# Design review: a nanobody against a Desulfurococcaceae DUF4258 domain-containing protein

Target sequence: MKIRYTLHALERIHQRGIAKELVEECIRNPDRDEKLEYAHRCIKKLNDMVLIVIYRKDNDSIMILTAFKSTKSINIYRIAAFTY

Starting nanobody (VHH): QVQLVESGGGSVQAGGSLRLSCAASGSTSSINAMAWFRQAPGKGREGVAVIGRKAYYADAVKGRFTISQDNAKNTLYLQMNSLKPEDTAMYYCAALPHLVDAGTWADENMWDYWGQGTQVTVSS

The two are predicted to dock like this:
């Protein structure tokens, strides 16, 4: 499985101080990985926040569209953990 | 690069209406989602509404605000009806080169392009 980045994604992770290694660790070992209507959303918990990676599957590869860290989106992680 | 310029802000009394506009220029064909955010004094920036393939709204504005855009997706609108004093904020236009989902659209940390904002003041 090959991980690729759009130019946009490279610029955003650089500006946001997110290492590619961290993005790729989220892809390989996510706390959550969900298929959305148009993409996939990978979530990894980082202490008091989450790393969110948005990606698309293309044949034998994964294309990273963007990644960001957030305290606001930690609710998505918590809600999914309490599935009833 | 995408440039966003908001307009249409102003002062109105509670119960009134305003229509905000956001003109997009530059590489606008790369835009796949646009949104309105707002920031009240002393508060963080919060999502108001987003449009891409679907529209999503913050609970506080559902039924009162309507997001829309023209066919070329060069201009984003926010129709604000039944305005309340708590709607007072600087309103920002934002854009992304990818689609969004219901869970993360309101997270300002995801958005790439931002306008300078237009002030909305609602007096009681």
């Amino acid at each position: 499985m090959k991980i690729r980045y759009t130019l946009h994604a490279l610029e955003r992770i650089h500006q946001r101080g997110i290492a590619k290694e961290l993005v790729e660790e989220c892809i390989r070992n996510p706390d959550r990985d969900e298929k959305l209507e148009y993409a996939h959303r990978c979530i990894k918990k980082l202490n008091d926040m989450v790393l969110i990676v948005i990606y698309r599957k293309d044949n034998d590869s994964i294309m990273i569209l963007t990644a960001f860290k957030s305290t606001k989106s930690i609710n998505i992680y918590r809600i999914a953990a309490f599935t009833y | 690069q995408v440039q966003l310029v908001e307009s249409g802000g102003g002062s109105v009394q509670a119960g009134g209406s305003l229509r905000l506009s956001c003109a997009a220029s530059g590489s606008t064909s790369s835009i796949n989602a646009m949104a309105w955010f707002r920031q009240a004094p002393g508060k963080g920036r919060e999502g108001v509404a987003v449009i891409g393939r679907k529209a999503y709204y913050a609970d506080a504005v559902k039924g009162r605000f309507t997001i829309s855009q023209d066919n070329a997706k060069n201009t984003l609108y926010l129709q604000m009806n039944s305005l309340k004093p708590e709607d007072t904020a600087m309103y920002y236009c934002a854009a992304l080169p990818h689609l969004v989902d219901a869970g993360t659209w309101a997270d300002e940390n995801m958005w790439d392009y931002w306008g300078q904002g237009t002030q909305v003041t609602v007096s009681s």

The site on this DUF4258 domain-containing protein included a helical patch (H8, R12, R16), a strand surface (R41, I54, L65, T66, F68, K69, S70) and loops (L36 to A39, K72, S73). The nanobody engaged it mainly through CDR3, with support from CDR2. Numbering runs sequentially along each chain and follows no antibody scheme.

All structures and outcomes here were computed, not measured. Each mutant was built on and compared with the current lead, the best design up to that point.

## D107I/D112N

In CDR3, D107 lay against target F68 and hydrogen-bonded to S70, while D112 contacted target H8 and formed salt bridges with R12 and R16. Under D107I/D112N, predicted affinity fell steeply, and no reliable pose emerged. Removing the charge facing the arginines was a plausible cause, but isoleucine also lacks a side-chain hydrogen-bonding group, and the effects could not be separated.

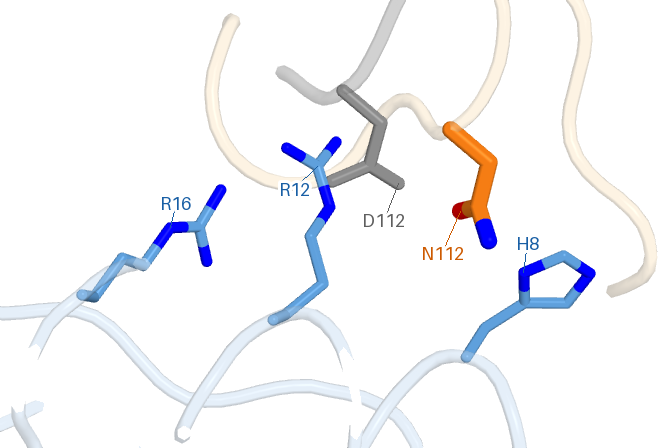
D112N beside target H8, R12 and R16, with the old side chain gray, the new one orange and target residues blue. These views use one predicted model apiece and draw its polar contacts as dashes; some don't hold up in repeat predictions, and the text doesn't count them.

## L99A

L99 in CDR3 rested against target Y38. The computed verdict on the alanine variant was an impaired binder. Its placement was uncertain, but a methyl group was probably too short to replace leucine against the aromatic ring.

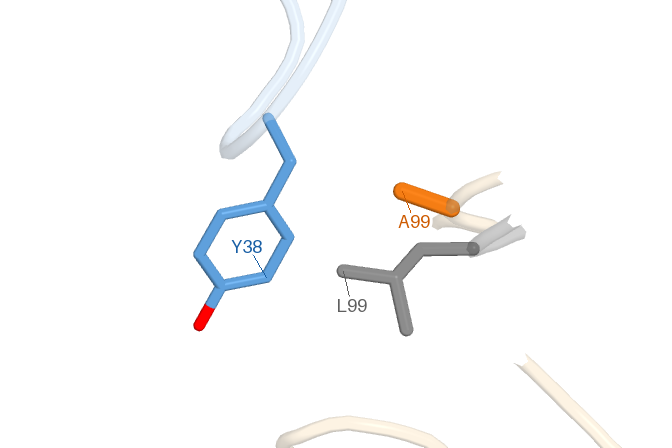
L99A beside target Y38.

## H98N/T104W

In CDR3, H98 touched target T66, and T104 only grazed target R41. Predicted binding was much weaker than for the current lead, with no dependable model of the complex. Asparagine may have offered too little packing surface, or tryptophan may have been too large for its space.

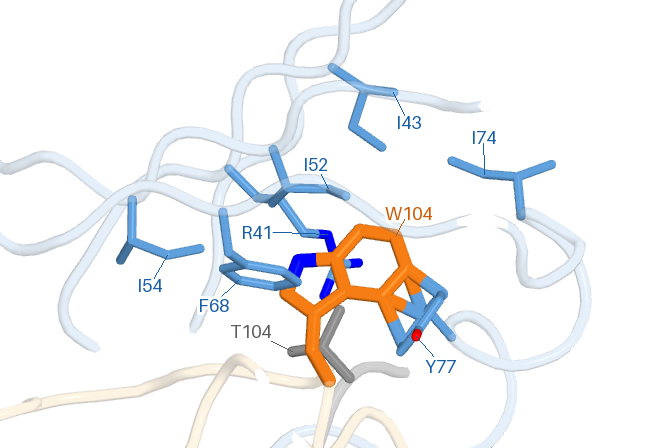
T104W among target residues including R41, I54 and F68.

## D101V

D101 in CDR3 sat against target L36 and Y38. With valine there, modelled affinity moved downward, and the binding mode was unresolved. Despite those hydrophobic neighbours, the position appeared to prefer a polar side chain to a branched, nonpolar one.

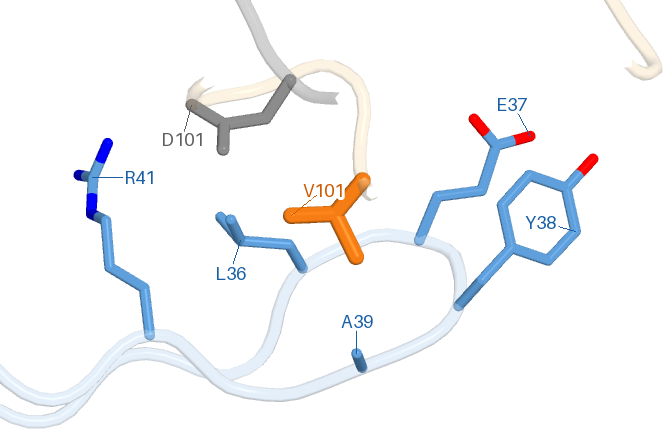
D101V with target L36 to A39 and R41.

## K54R/E108D

Both mutations conserved charge at a salt bridge: K54 in CDR2 paired with target E37, and E108 in CDR3 with target K72. The prediction was an improved binder, which became the current lead. Both bridges persisted, and R54 also packed against E37. The broad guanidinium group may have fitted better, or the shorter aspartate may have held its bridge with less flexibility.

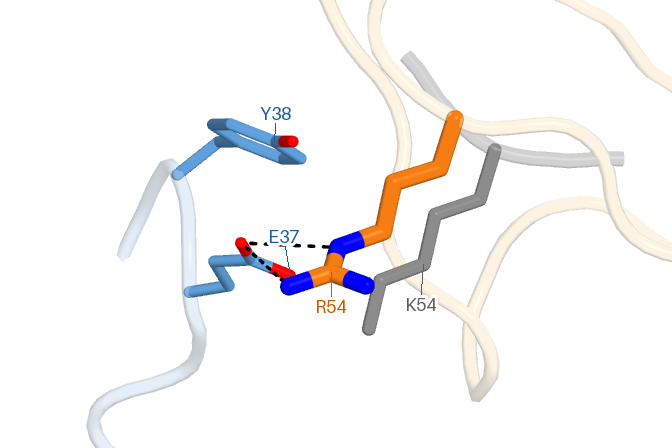
K54R beside target E37 and Y38.

## R53Y/G103L

R53 in CDR2 leaned on target Y38, and the backbone of G103 in CDR3 hydrogen-bonded to target R41. Binding was predicted to weaken relative to the current lead.

Y53 touched target E37 instead, L103 packed against target R41 and I76, and binder D101 gained a salt bridge with R41. However, D101 lost the hydrogen bonds it made in the lead to the backbone of target E37 and Y38, and binder R54 stopped packing against E37. The new contacts apparently did not repay a looser hold on that loop.

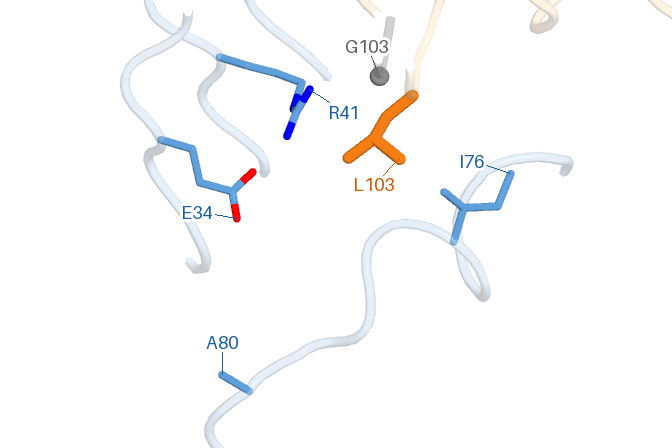
G103L with target E34, R41, I76 and A80.

## T104Y/D108P

Binder T104 lightly brushed target L36, R41 and I54, while D108 paired with target K72. Under T104Y/D108P, predicted affinity dropped sharply, and the nanobody could not be placed reliably. Proline removed a charge and may have distorted CDR3, while tyrosine, like the earlier tryptophan, may have crowded position 104.

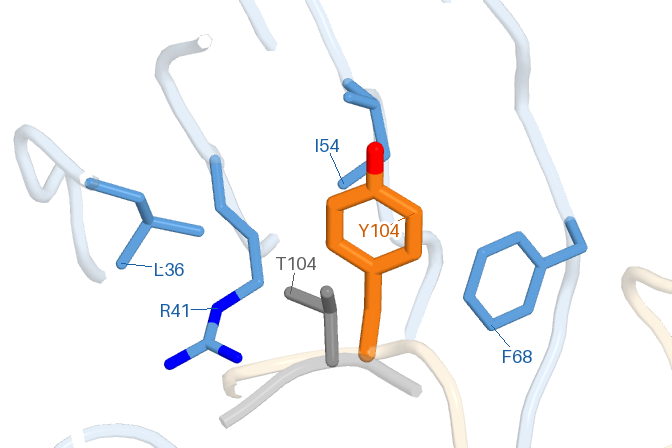
T104Y with target L36, R41, I54 and F68.

## H98F

In the current lead, binder H98 lay against target L65. The phenylalanine variant was computed to be a better binder and was carried forward. F98 reached target H8 and T66 as well as L65, suggesting that a larger, less polar ring covered this patch between helix and strand more fully.

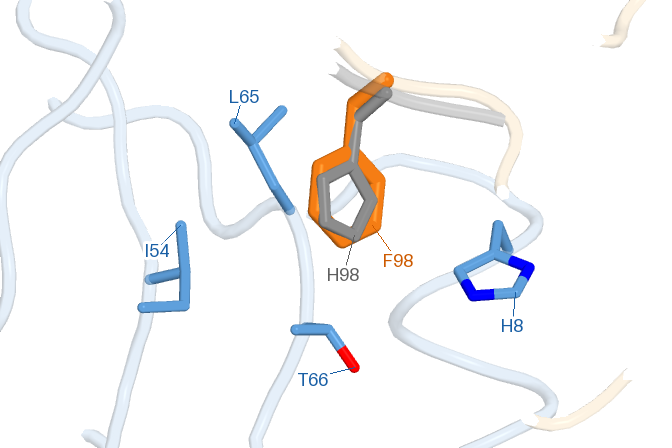
H98F with target H8, I54, L65 and T66.

## N109E/M110A

N109 and M110 in CDR3 both touched target F68 and made backbone hydrogen bonds to R16, and N109 also bonded to target S70. Predicted binding was far weaker than for the current lead.

Both new residues still touched F68, but E109 lost the S70 bond and A110 the R16 bond. Elsewhere, binder Y56 and T104 gained hydrogen bonds to target E37 and R41, respectively, while some packing against those target residues disappeared. A charge beside F68, or less hydrophobic cover over it, could explain the decline.

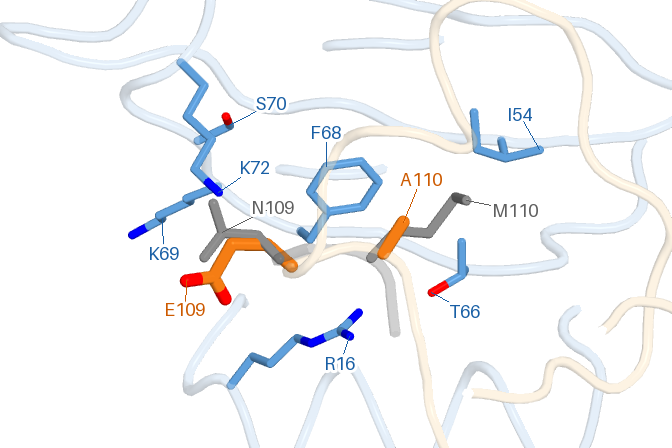
N109E/M110A with target residues including R16, F68 and S70.

## D101E

Binder D101 nestled against target L36, E37 and Y38 and hydrogen-bonded to the backbone of E37, Y38 and A39, despite the nearby negative charge of E37. Under D101E, computed affinity declined. Glutamate kept those contacts, but binder R54 lost its packing against E37, and G103 its bond to target R41. The extra methylene probably displaced neighbouring parts of the interface.

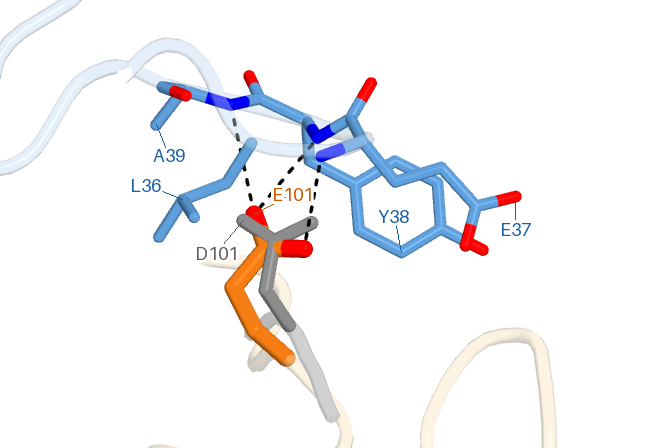
D101E beside target L36, E37, Y38 and A39.

## D101I/M110V

Binder D101 held the backbone of the target's E37 to A39 loop, and M110 contacted target R16 and F68. The computed verdict was a severely impaired binder, without a trustworthy pose. Isoleucine could not accept the hydrogen bonds that aspartate did, consistent with D101V, although M110V may have added to the cost.

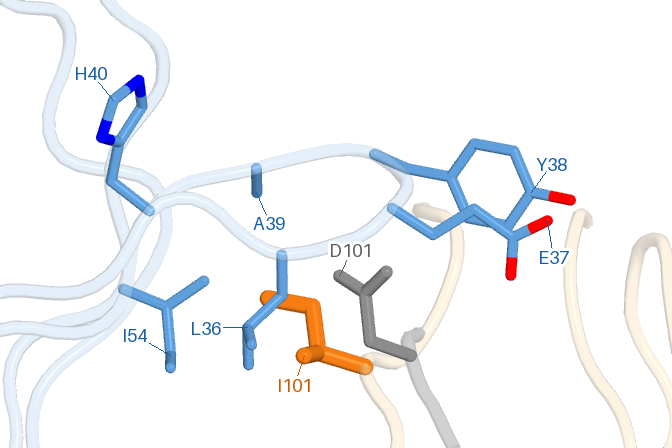
D101I with target L36 to H40 and I54.

## A33S/G103S

A33 in CDR1 had no persistent target contact, while binder G103 bonded through its backbone to target R41. Predicted binding improved, and this mutant became the current lead. S33 still made no steady contact and S103 kept the same bond, so the contacts did not explain the gain. Serine may have made CDR3 less flexible, but neither mutation was tested alone.

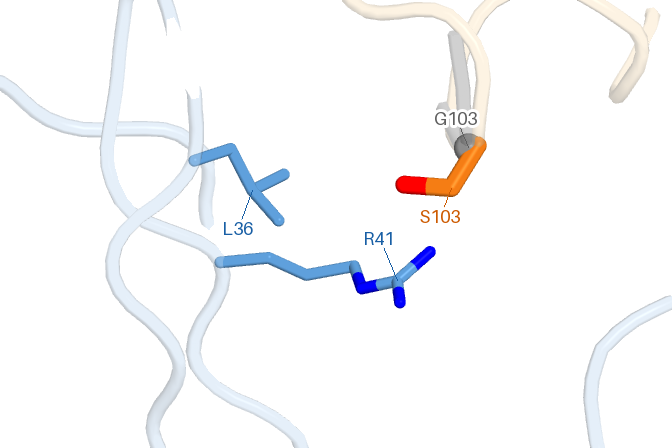
G103S beside target L36 and R41.

## N109V/D112N

Binder N109 contacted target R16 and F68, and D112 formed salt bridges with target R12 and R16. Under N109V/D112N, modelled affinity moved far downward. The nanobody adopted a different pose, with V109 against target T66 and N112 touching target L36 and hydrogen-bonding to R41. This suggested that the original residues helped anchor CDR3 at the basic helix.

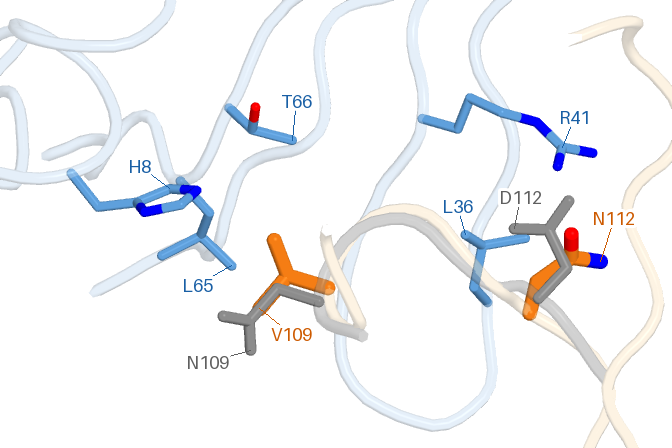
N109V/D112N with target H8, L36, R41, L65 and T66, the old binder laid onto the new pose.

## D108F/N109G

Binder D108 paired with target K72, and N109 lay against target F68 while its backbone bonded to R16. This variant was predicted to be a much poorer binder. F108 found no lasting contact, and G109 kept only the backbone bond. Binder D112 gained packing against target H8, but contacts with target E37, A39 and K72 were lost elsewhere. Losing either the salt bridge or the F68 packing could have been responsible.

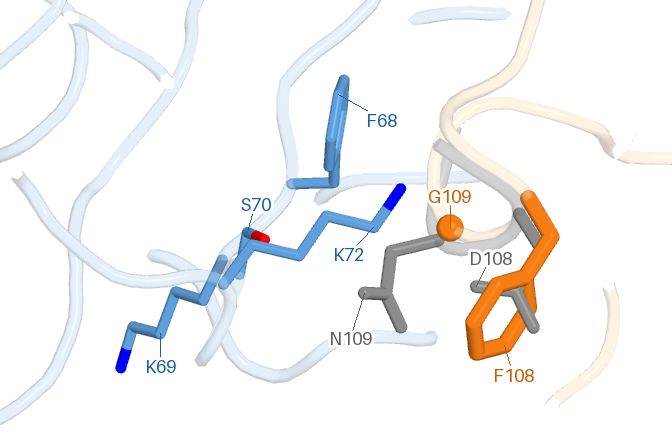
D108F/N109G with target F68, K69, S70 and K72.

## R53L/D101L

Binder R53 touched target Y38, and D101 hydrogen-bonded to the backbone of the same loop. Computed binding fell far below that of the current lead, and no convincing pose was found. The share due to R53L was unknown, but the result fitted the view that hydrophobic side chains could not replace the carboxylate at 101.

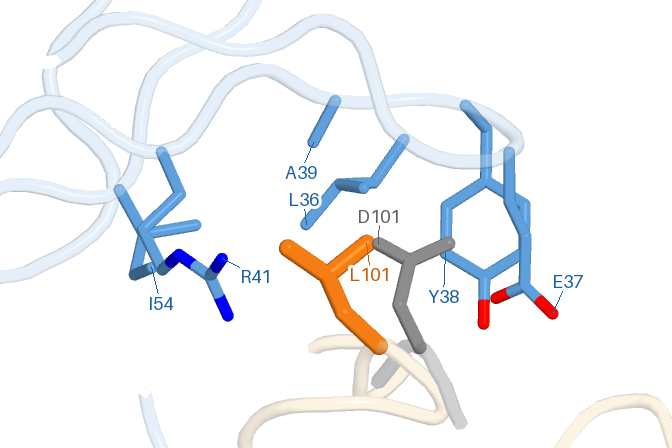
D101L with target L36 to A39, R41 and I54.

## N109G

This mutation on its own removed the side chain of binder N109, a residue that contacted target F68 and R16. Predicted affinity dropped steeply, and G109 only skimmed those residues. N109G was thus sufficient for a large loss without D108F, probably through reduced packing and a more mobile backbone.

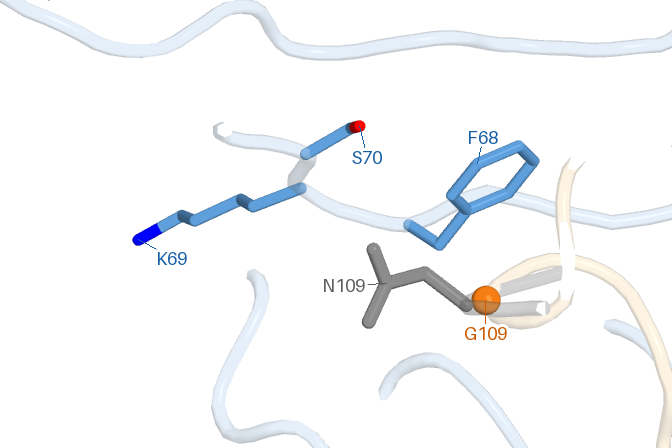
N109G beside target F68, K69 and S70.

## S103G/D108E

These mutations restored starting residues where binder S103 made a backbone bond to target R41 and D108 paired with target K72. The modelled verdict was an impaired binder. G103 kept its bond and binder D112 gained packing against target H8, but E108 had no stable contact. At least one of S103 and D108 therefore seemed useful. Glutamate had bridged to K72 in the starting design, so aspartate may simply have done so more consistently.

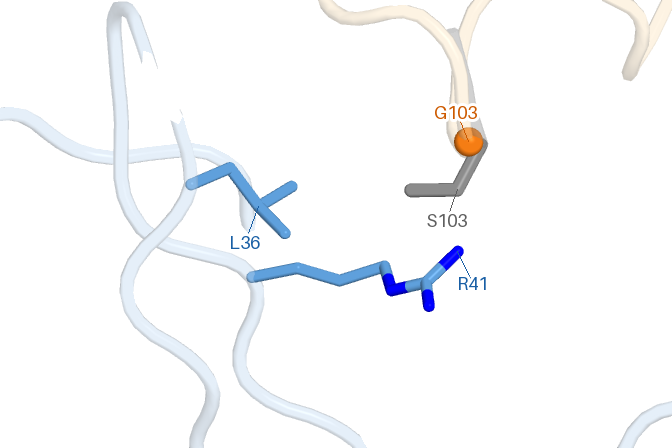
S103G beside target L36 and R41.

## R53V/L99Y

Binder R53 and L99 both rested against target Y38. Binding was predicted to weaken relative to the current lead. Both replacements still touched Y38, and binder D107 and D112 gained packing against target I76 and H8, respectively. However, binder R54 lost its packing against target E37, and D101 its bond to target A39. The new shapes probably disturbed the fit around this loop.

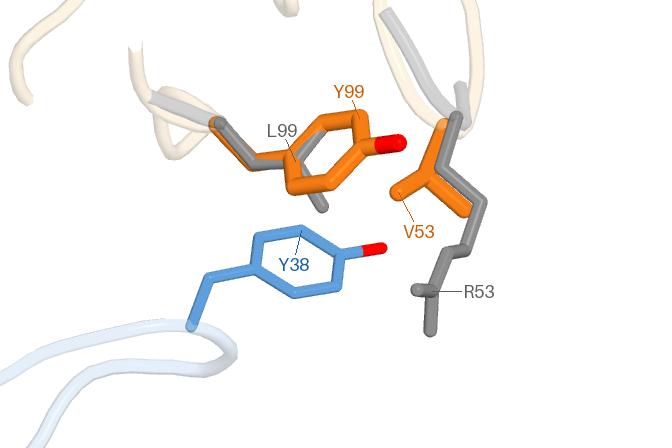
R53V/L99Y around target Y38.

## S103Y/D107Q

Binder S103 bonded through its backbone to target R41, while D107 touched target F68 and hydrogen-bonded to S70 and S73. Under S103Y/D107Q, expected affinity fell sharply, leaving no reliable pose. Tyrosine may have been too bulky, or glutamine too long to preserve the bonds to the target's serines.

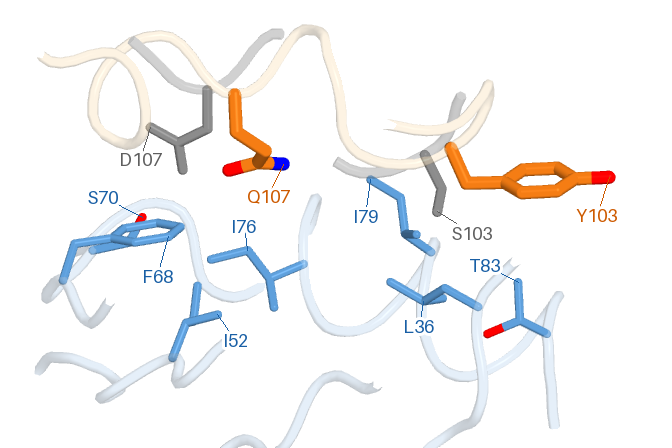
S103Y/D107Q with target residues including L36, F68, S70 and I76.

## The resulting design: A33S/K54R/H98F/G103S/E108D

Best design overall: QVQLVESGGGSVQAGGSLRLSCAASGSTSSINSMAWFRQAPGKGREGVAVIGRRAYYADAVKGRFTISQDNAKNTLYLQMNSLKPEDTAMYYCAALPFLVDASTWADDNMWDYWGQGTQVTVSS

This nanobody was predicted to bind far better than the starting design, and its interface was modelled with confidence. It largely preserved the original contacts, with modest changes in side-chain size and polarity.

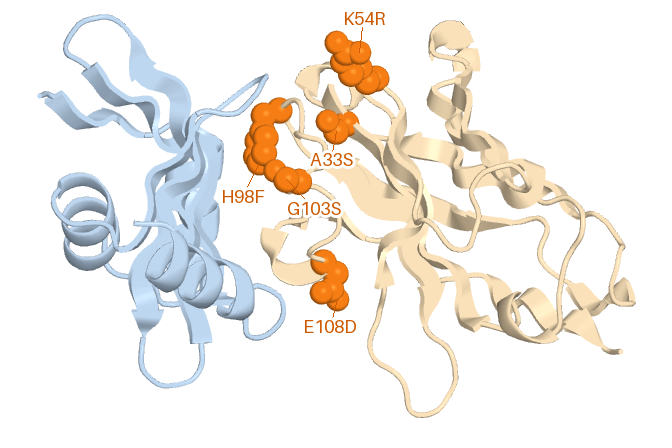
The whole final complex, with the target pale blue, the binder pale orange and side chains that differ from the start as orange spheres.

## What the predictions favored against this target

CDR3 carried most of the interface, and the predictions favored aspartate at several of its positions. D101 held the backbone of target E37 to A39, D107 bonded to target S70 and S73, D108 paired with target K72, and D112 with target R12 and R16. The evidence was clearest at 101, where even glutamate fell short. The other positions were changed only in double mutants.

For packing, the models favored phenylalanine at 98 against target L65 and T66, leucine at 99 against target Y38, and N109 and M110 over target F68 with their backbones bonded to R16. Single mutants supported the choices at 98, 99 and 109. Arginines at 53 and 54 beside target Y38 and E37, and the small S103 and T104 beside target R41, had support only from paired changes.

The predictions argued against hydrophobic or longer residues at 101, alanine at 99 and glycine at 109. Less directly, they disfavored bulk at 103 or 104 and loss of the acids at 107, 108 or 112. New contacts that came at the expense of the hold on the target's E37 to A39 loop did not improve predicted binding.